Residue replacements in a minibinder against 4-hydroxybenzoyl-CoA thioesterase

A phenylalanine on a β-strand stood out at the binding site on 4-hydroxybenzoyl-CoA thioesterase from Oceanospirillaceae bacterium, where the helices of a 65-residue minibinder gathered around its ring. All structures and binding effects described here were computed rather than measured.

Target sequence: MPSALQTLQTPVLKDWIDYNDHLNDAYYLVIFTKATDTLQNHLGLTLEHIKNTGETLFTVESHLAYVQQIGVGEMVTVTSKILETDTKRMRIFHSMFNDQDELLATVEMLLICYNLESQKVTDFSLMMQQSLSLFASEYGPLTWPENAGKGIALKRA

Starting binder sequence: GYAEVYTPEFQQKVAEVKRRYLERAERGEKVPLGEIIKAVGFTEAQLELFAAMINSAVRAWLERQ

In silico complex, binder last:
């Protein structure tokens, strides 16, 4: 069983660099958010589902670690894990690699289920609960990333 | 591009949205995301970046405007 889902593979685009010819800090987060979108689609939380139900995810905390720079035209692969869930929250971890499997960056995100119609934090829908259960079955047991939990929490002392 | 928008000021605004969101969510109250975003005072460019880097909730809210 794979330990993580590949959520993105793309060359670094020219629009994403700064005048130092390296991927700009903001675009690391934009790329990771695209990976989150892919993960959401994989779970069935599509644009159509969101439009029909109001169910969305809001990122309430992110911890980004920059490990290595990367330049235009170089290939980036993102892999994604769901580290833990409860009735209304999910903790995800994205890892970004170059084409030599060297780690470029990581982000740990805490997302909370939010309904646009009711304007409330809600429990995950039954569809999402079933999707999360299936995902855990397909990708378990988890190999926990070494730097997971460092600086990311709903409550810390 | 996004490079000139991604500033410490922008990052502080994002953190403030998250802080206000969590404060209301922890009380079990409605979380009026649009009102919170407006109160923080994003420029148009900042709001575009916020939507691109945060998640589906902000983008879905913008589409409904």
């Amino acid at each position: 069983m794979p330990s993580a889902l590949q959520t993105l593979q793309t060359p670094v685009l020219k629009d994403w660099i700064d005048y130092n010819d390296h991927l700009n800090d903001a675009y690391y987060l934009v790329i990771f958010t695209k990976a989150t979108d892919t993960l959401q689609n994989h779970l069935g939380l599509t644009l159509e589902h969101i439009k029909n139900t109001g169910e969305t995810l809001f990122t309430v905390e992110s911890h980004l670690a920059y490990v290595q720079q990367i330049g235009v035209g170089e290939m980036v692969t993102v892999t994604s894990k769901i580290l833990e869930t409860d009735t209304k929250r999910m903790r995800i971890f994205h890892s970004m690699f170059n084409d030599q499997d060297e780690l470029l960056a990581t982000v740990e995100m805490l997302l909370i289920c939010y309904n646009l119609e009711s304007q409330k934090v809600t429990d995950f829908s039954l569809m999402m609960q079933q999707s999360l259960s299936l995902f855990a079955s397909e990708y378990g047991p988890l190999t926990w990333p070494e730097n997971a939990g460092k600086g990311i929490a709903l409550k810390r002392a | 591009g996004y490079a000139e928008v991604y500033t410490p000021e922008f990052q502080q605004k994002v953190a403030e949205v998250k802080r206000r969101y969590l404060e209301r969510a922890e009380r079990g109250e409605k979380v009026p995301l649009g009102e919170i975003i407006k109160a923080v005072g994003f420029t148009e460019a900042q709001l575009e970046l916020f939507a691109a880097m945060i998640n589906s909730a902000v983008r879905a809210w913008l589409e409904r405007q």

That residue, target Phe58, was flanked in sequence by Leu57, Thr59 and Val60, and the site extended onto neighboring helices and the region around Tyr114. Each variant was made from, and compared with, the best design so far, termed the incumbent.

The binder carrying Ser56Asp was predicted to underperform the starting design by a wide margin. Ser56, in binder helix 4, had hydrogen-bonded to target Gln40. The variant could not be placed reliably, so its contacts were unknown, although a negative charge may have been poorly tolerated there.

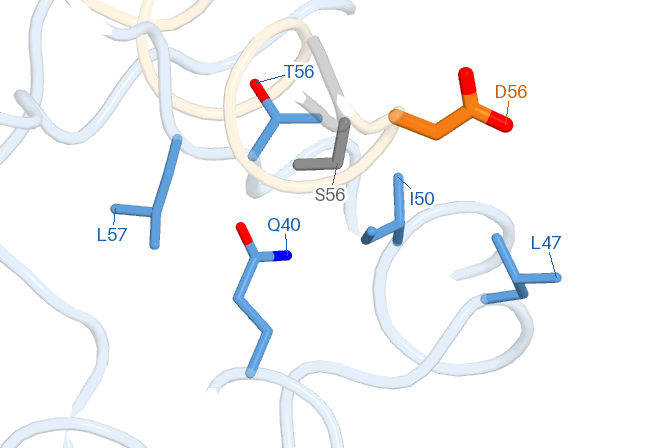
Ser56Asp is overlaid on the earlier pose, with the old side chain in gray, the new one in orange, and target residues including Gln40 and Leu57 in blue. Only one of the repeated predictions is pictured each time, with dashes for its possible hydrogen bonds; the description keeps to bonds found in a majority of the models.

Owing to Asn55Leu and Arg59His together, the modelled complex weakened sharply. Binder Asn55, in the loop before helix 4, had hydrogen-bonded to target Thr59, and binder Arg59 had formed a salt bridge with target Asp37. A leucine side chain cannot hydrogen-bond, and histidine is shorter than arginine and mostly uncharged. Either could explain why no dependable binding mode emerged.

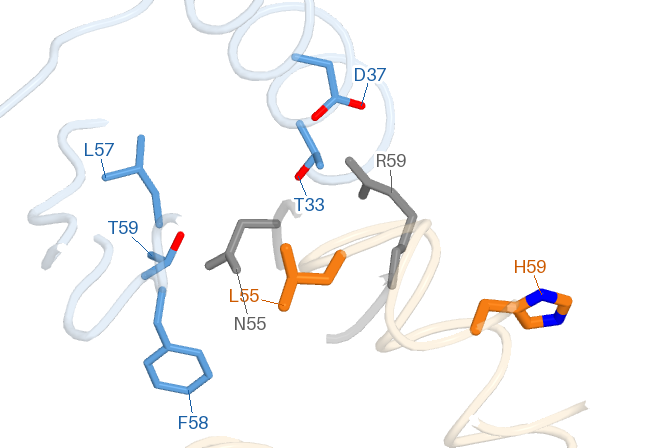
Asn55Leu and Arg59His are overlaid on the earlier pose near target Asp37, Phe58 and Thr59.

Computationally, the binder carrying Lys30His and Ala60Leu bound less favorably than the incumbent. Loop residue 30 still rested against target Lys120, while Leu60 in helix 4 engaged target Leu47 and Ile50, where alanine had only grazed the surface. However, binder Asn55 and Ala57 lost their hydrogen bonds to the target strand, and Arg64 left target Leu116, suggesting that the bulkier leucine displaced the helix.

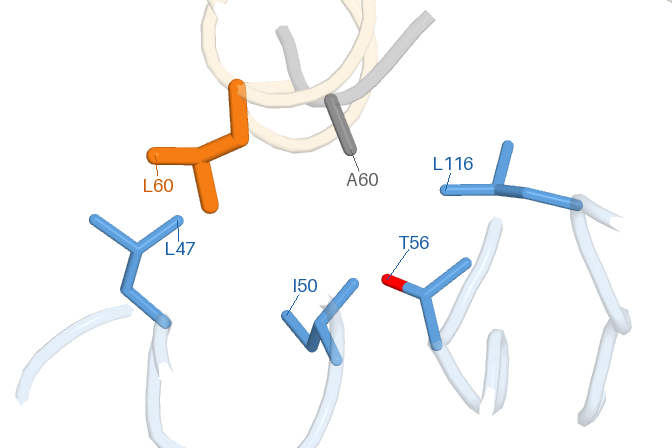
Ala60Leu is shown with target Leu47, Ile50, Thr56 and Leu116.

With Tyr6Asp and Met53Leu installed, the design was expected to be a far inferior binder. Tyr6, in the binder's opening loop, had covered target Asp25, Ala26 and Leu29. Met53, in helix 3, had also touched Leu29 and bonded through its backbone to target Thr33. No convincing complex was obtained. Repulsion between the new aspartate and Asp25 was plausible, but the two replacements were not separated.

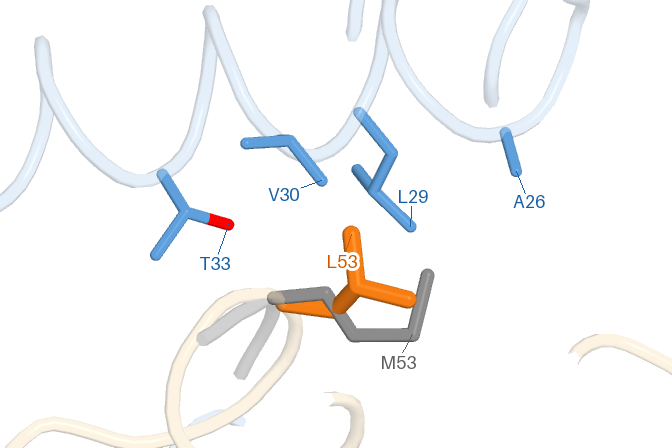
Met53Leu is shown with target Ala26, Leu29, Val30 and Thr33.

Against the incumbent, Tyr21Phe and Ser56Pro were predicted to give a better binder, and both were carried forward. In helix 1, Phe21 kept the tyrosine's contacts with target Phe58, Tyr114 and Val121 and exchanged Val60 for Ile112. Pro56 traded the hydrogen bond to target Gln40 for packing against Gln40 and Leu57. Among other shifts, binder Val17 reached target Phe58, binder Val58 left it, and Asn55 lost its bond to target Thr59. Removing a hydroxyl may have suited the nonpolar patch, and proline may have steadied the start of helix 4, but neither could be credited alone.

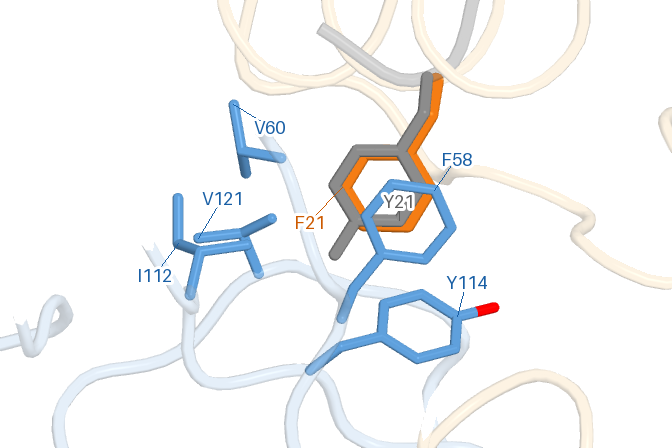
Tyr21Phe is shown with target Phe58, Val60, Ile112, Tyr114 and Val121.

The replacement Ile54Asp raised predicted affinity, and this variant became the incumbent. The backbone of this helix 3 residue, already hydrogen-bonded to target Thr59, now also bonded to Thr33, while binder Lys18 lost contact with target Val60. Because the new bond came from the backbone, the aspartate probably helped indirectly, perhaps by settling better than isoleucine among polar neighbors.

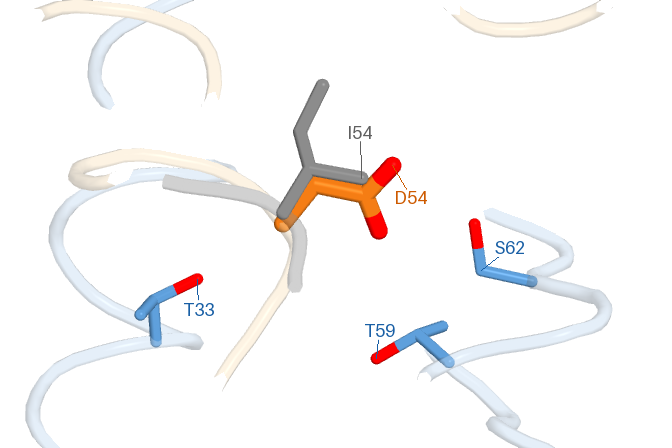
Ile54Asp is shown with target Thr33, Thr59 and Ser62.

A variant carrying Leu49Asn and Ala57His fell far short of the incumbent in predicted binding. Leu49, in helix 3, had made no consistent target contact, whereas Ala57, in helix 4, had lain against target Phe58 and paired backbone to backbone with target Leu57. The variant's placement was uncertain. Histidine may have crowded this close approach, or asparagine may have destabilized the binder's fold.

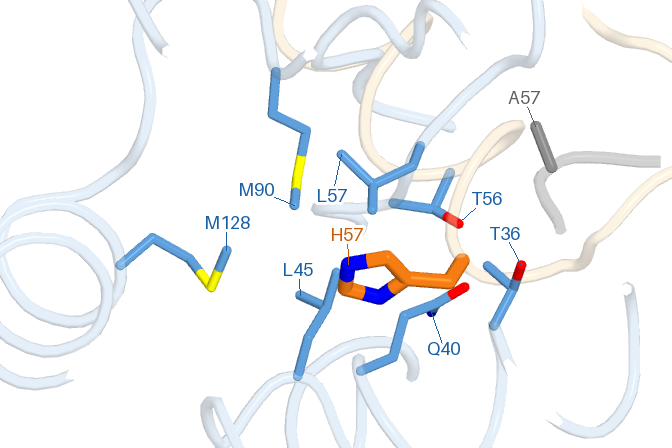
Ala57His is overlaid on the earlier pose near target Thr36, Gln40, Thr56 and Leu57.

Owing to Val31Pro and Met53Leu, the computed complex weakened greatly. Binder loop residue 31 kept its backbone bond to target Tyr114 but lost that to Gln119, consistent with proline's lack of an amide hydrogen. Leu53 retained the methionine's contacts and added target Val30, yet neighboring Asp54 and Asn55 lost their hydrogen bonds to the target. Extra packing by binder Lys18, Phe21 and Pro31 apparently did not compensate.

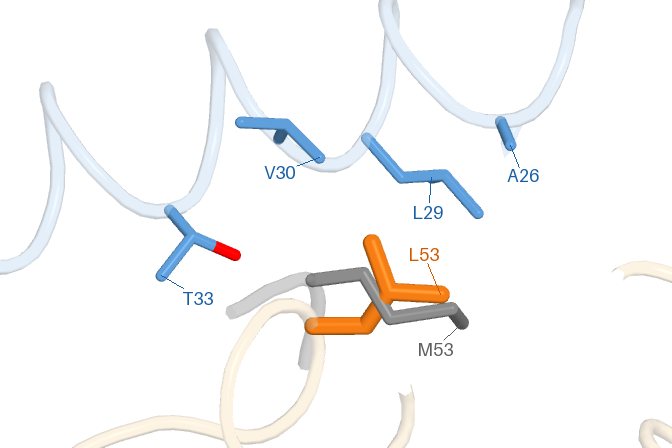
Met53Leu is shown beside target Ala26, Leu29, Val30 and Thr33.

In the calculations, the binder carrying Tyr6Met bound comparably to the incumbent, which was retained. Methionine kept contact with target Ala26 but gave up Asp25 and Leu29. The broader coverage of the tyrosine ring therefore seemed to add little.

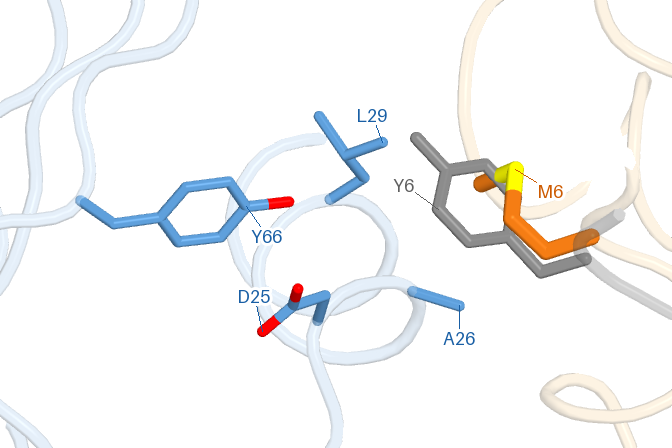
Tyr6Met is shown with target Asp25, Ala26, Leu29 and Tyr66.

With Asp54Glu installed, the design was predicted to be an equivalent binder, and aspartate was kept. Glutamate preserved the backbone bonds to target Thr33 and Thr59 and added a hydrogen bond to Ser62. That gain may have been offset by the cost of ordering a longer side chain.

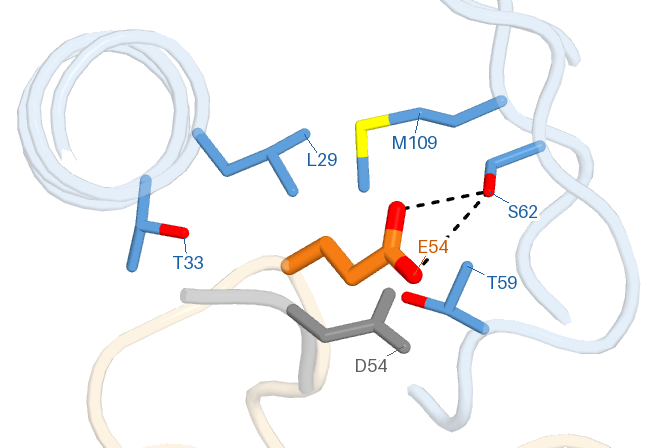
Asp54Glu is shown with target residues including Thr33, Thr59 and Ser62.

Against the incumbent, Ala3Ser and Lys18Arg were predicted to leave a much poorer binder. Ala3, in the opening loop, had only brushed target Asn24, and Lys18, in helix 1, had leaned on target Phe58. No reliable arrangement was found for the variant, and the earlier contacts did not explain so large an effect from such conservative replacements.

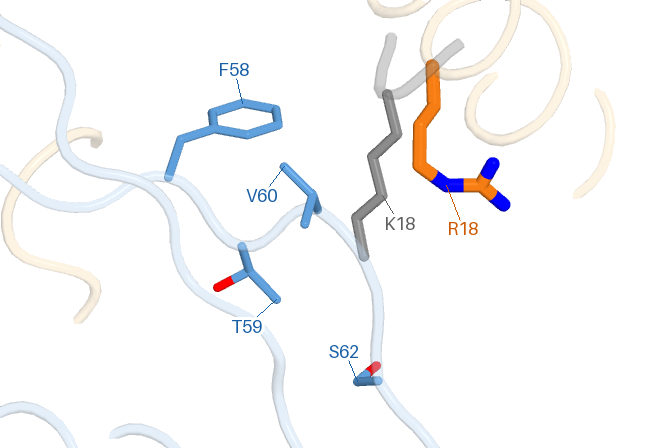
Lys18Arg is overlaid on the earlier pose near target Phe58, Thr59, Val60 and Ser62.

The effect of Phe21Ile was to lower predicted affinity. Isoleucine still met target Phe58 but no longer reached Ile112, Tyr114 or Val121. Although binder Lys18, Ala25 and Val31 picked up contacts nearby, the patch appeared to favor a broad aromatic ring over a shorter, branched side chain.

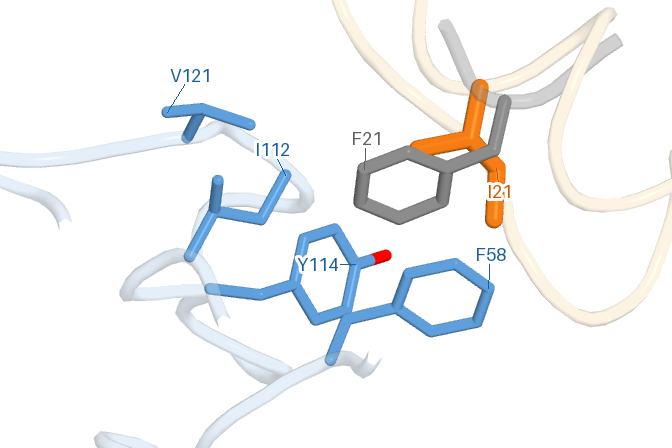
Phe21Ile is shown with target Phe58, Ile112, Tyr114 and Val121.

The binder carrying Glu63Arg roughly matched the incumbent in modelled binding and was not adopted. Arginine lay against target Leu47, which glutamate had scarcely reached. Tolerance of a charge reversal suggested that this helix 4 position was peripheral.

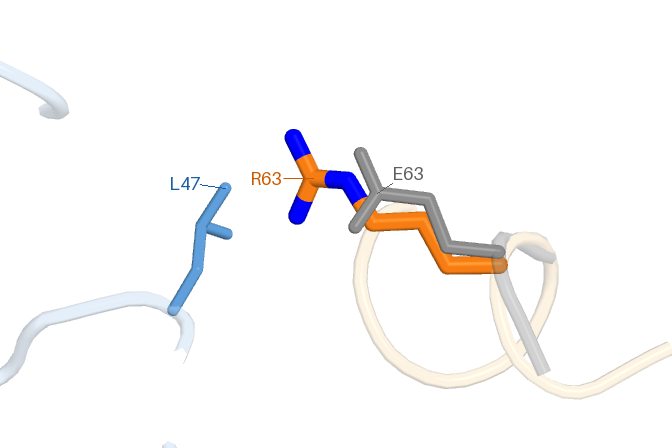
Glu63Arg is shown with target Leu47.

After Leu22Ile, the predicted complex remained about as strong as before, and the incumbent stood. Both isomers contacted target Val60 from helix 1, so the branching of this nonpolar side chain seemed unimportant.

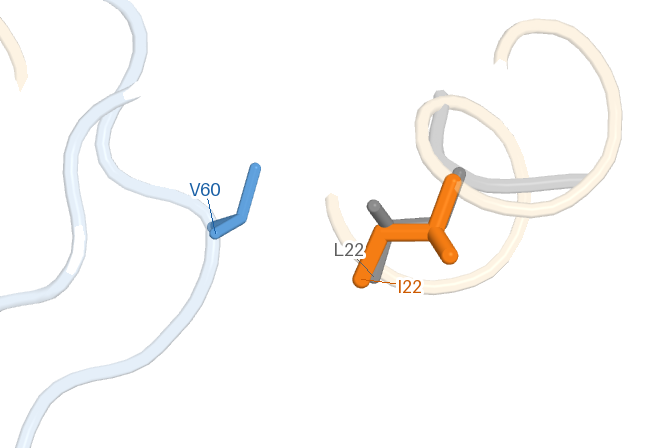
Leu22Ile is shown with target Val60.

Computationally, the binder carrying Leu49Phe bound far less favorably than the incumbent. Leu49 had no persistent target contact, yet the variant lacked a well-defined binding mode. Interface contacts thus offered no explanation, though the larger ring may have disturbed the packing of helix 3.

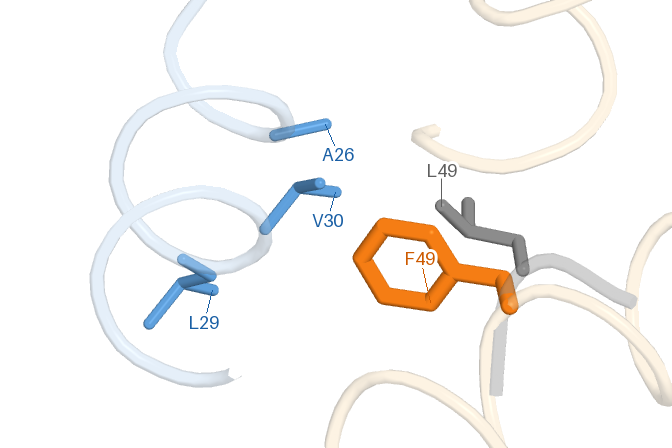
Leu49Phe is overlaid on the earlier pose near target Ala26, Leu29 and Val30.

With Lys18Arg and Ala57Phe installed, the design was expected to be a greatly inferior binder. Both positions left target Phe58 as the binder adopted a different pose, with Arg18 engaging target His42, Leu134 and Glu138, and Phe57 touching Gln130. A bulky residue 57 may have blocked backbone pairing with target Leu57, although neither replacement was tested alone.

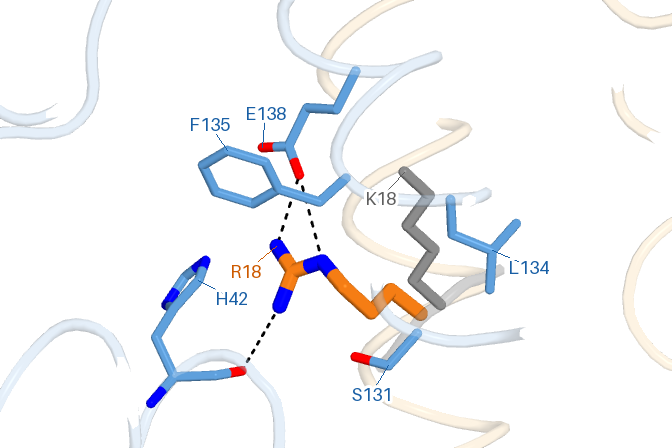
Lys18Arg is shown near target His42, Leu134 and Glu138, with the old binder overlaid on the new pose.

The best design overall carried Tyr21Phe, Ile54Asp and Ser56Pro. It was predicted to bind far better than the starting design, through a confidently modelled interface.

Final binder sequence: GYAEVYTPEFQQKVAEVKRRFLERAERGEKVPLGEIIKAVGFTEAQLELFAAMDNPAVRAWLERQ

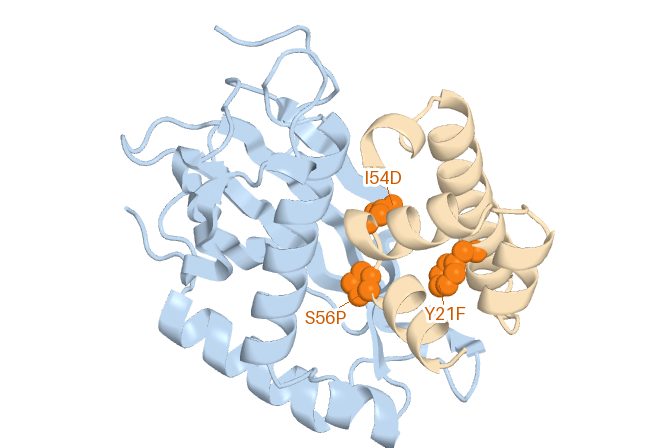
The final complex is shown with the target in pale blue, the binder in pale orange, and the Tyr21Phe, Ile54Asp and Ser56Pro side chains as orange spheres.

Taken together, the predictions favored a binder that enclosed target Phe58 in nonpolar surface and anchored itself through backbone hydrogen bonds. Binder Val17, Lys18, Phe21, Leu33 and Ala57 lined that enclosure, with an aromatic ring preferred to isoleucine at position 21. The favored junction of helices 3 and 4 had an acidic residue at 54, asparagine at 55, proline at 56 and a small residue at 57, set against target Thr33, Gln40, Leu57 and Thr59. On the flanks, binder Val31 bonded to target Tyr114 and Gln119, and binder Arg59 paired with target Asp37.

Binder positions 6, 22 and 63 tolerated methionine, isoleucine and arginine, respectively. The predictions disfavored aspartate at 56 and phenylalanine at 49. On the weaker evidence of paired replacements, they also disfavored bulk at 57 or 60, proline at 31, arginine at 18 and leucine at 53. Added packing did not pay when the binder's backbone lost its hydrogen bonds to the target strand.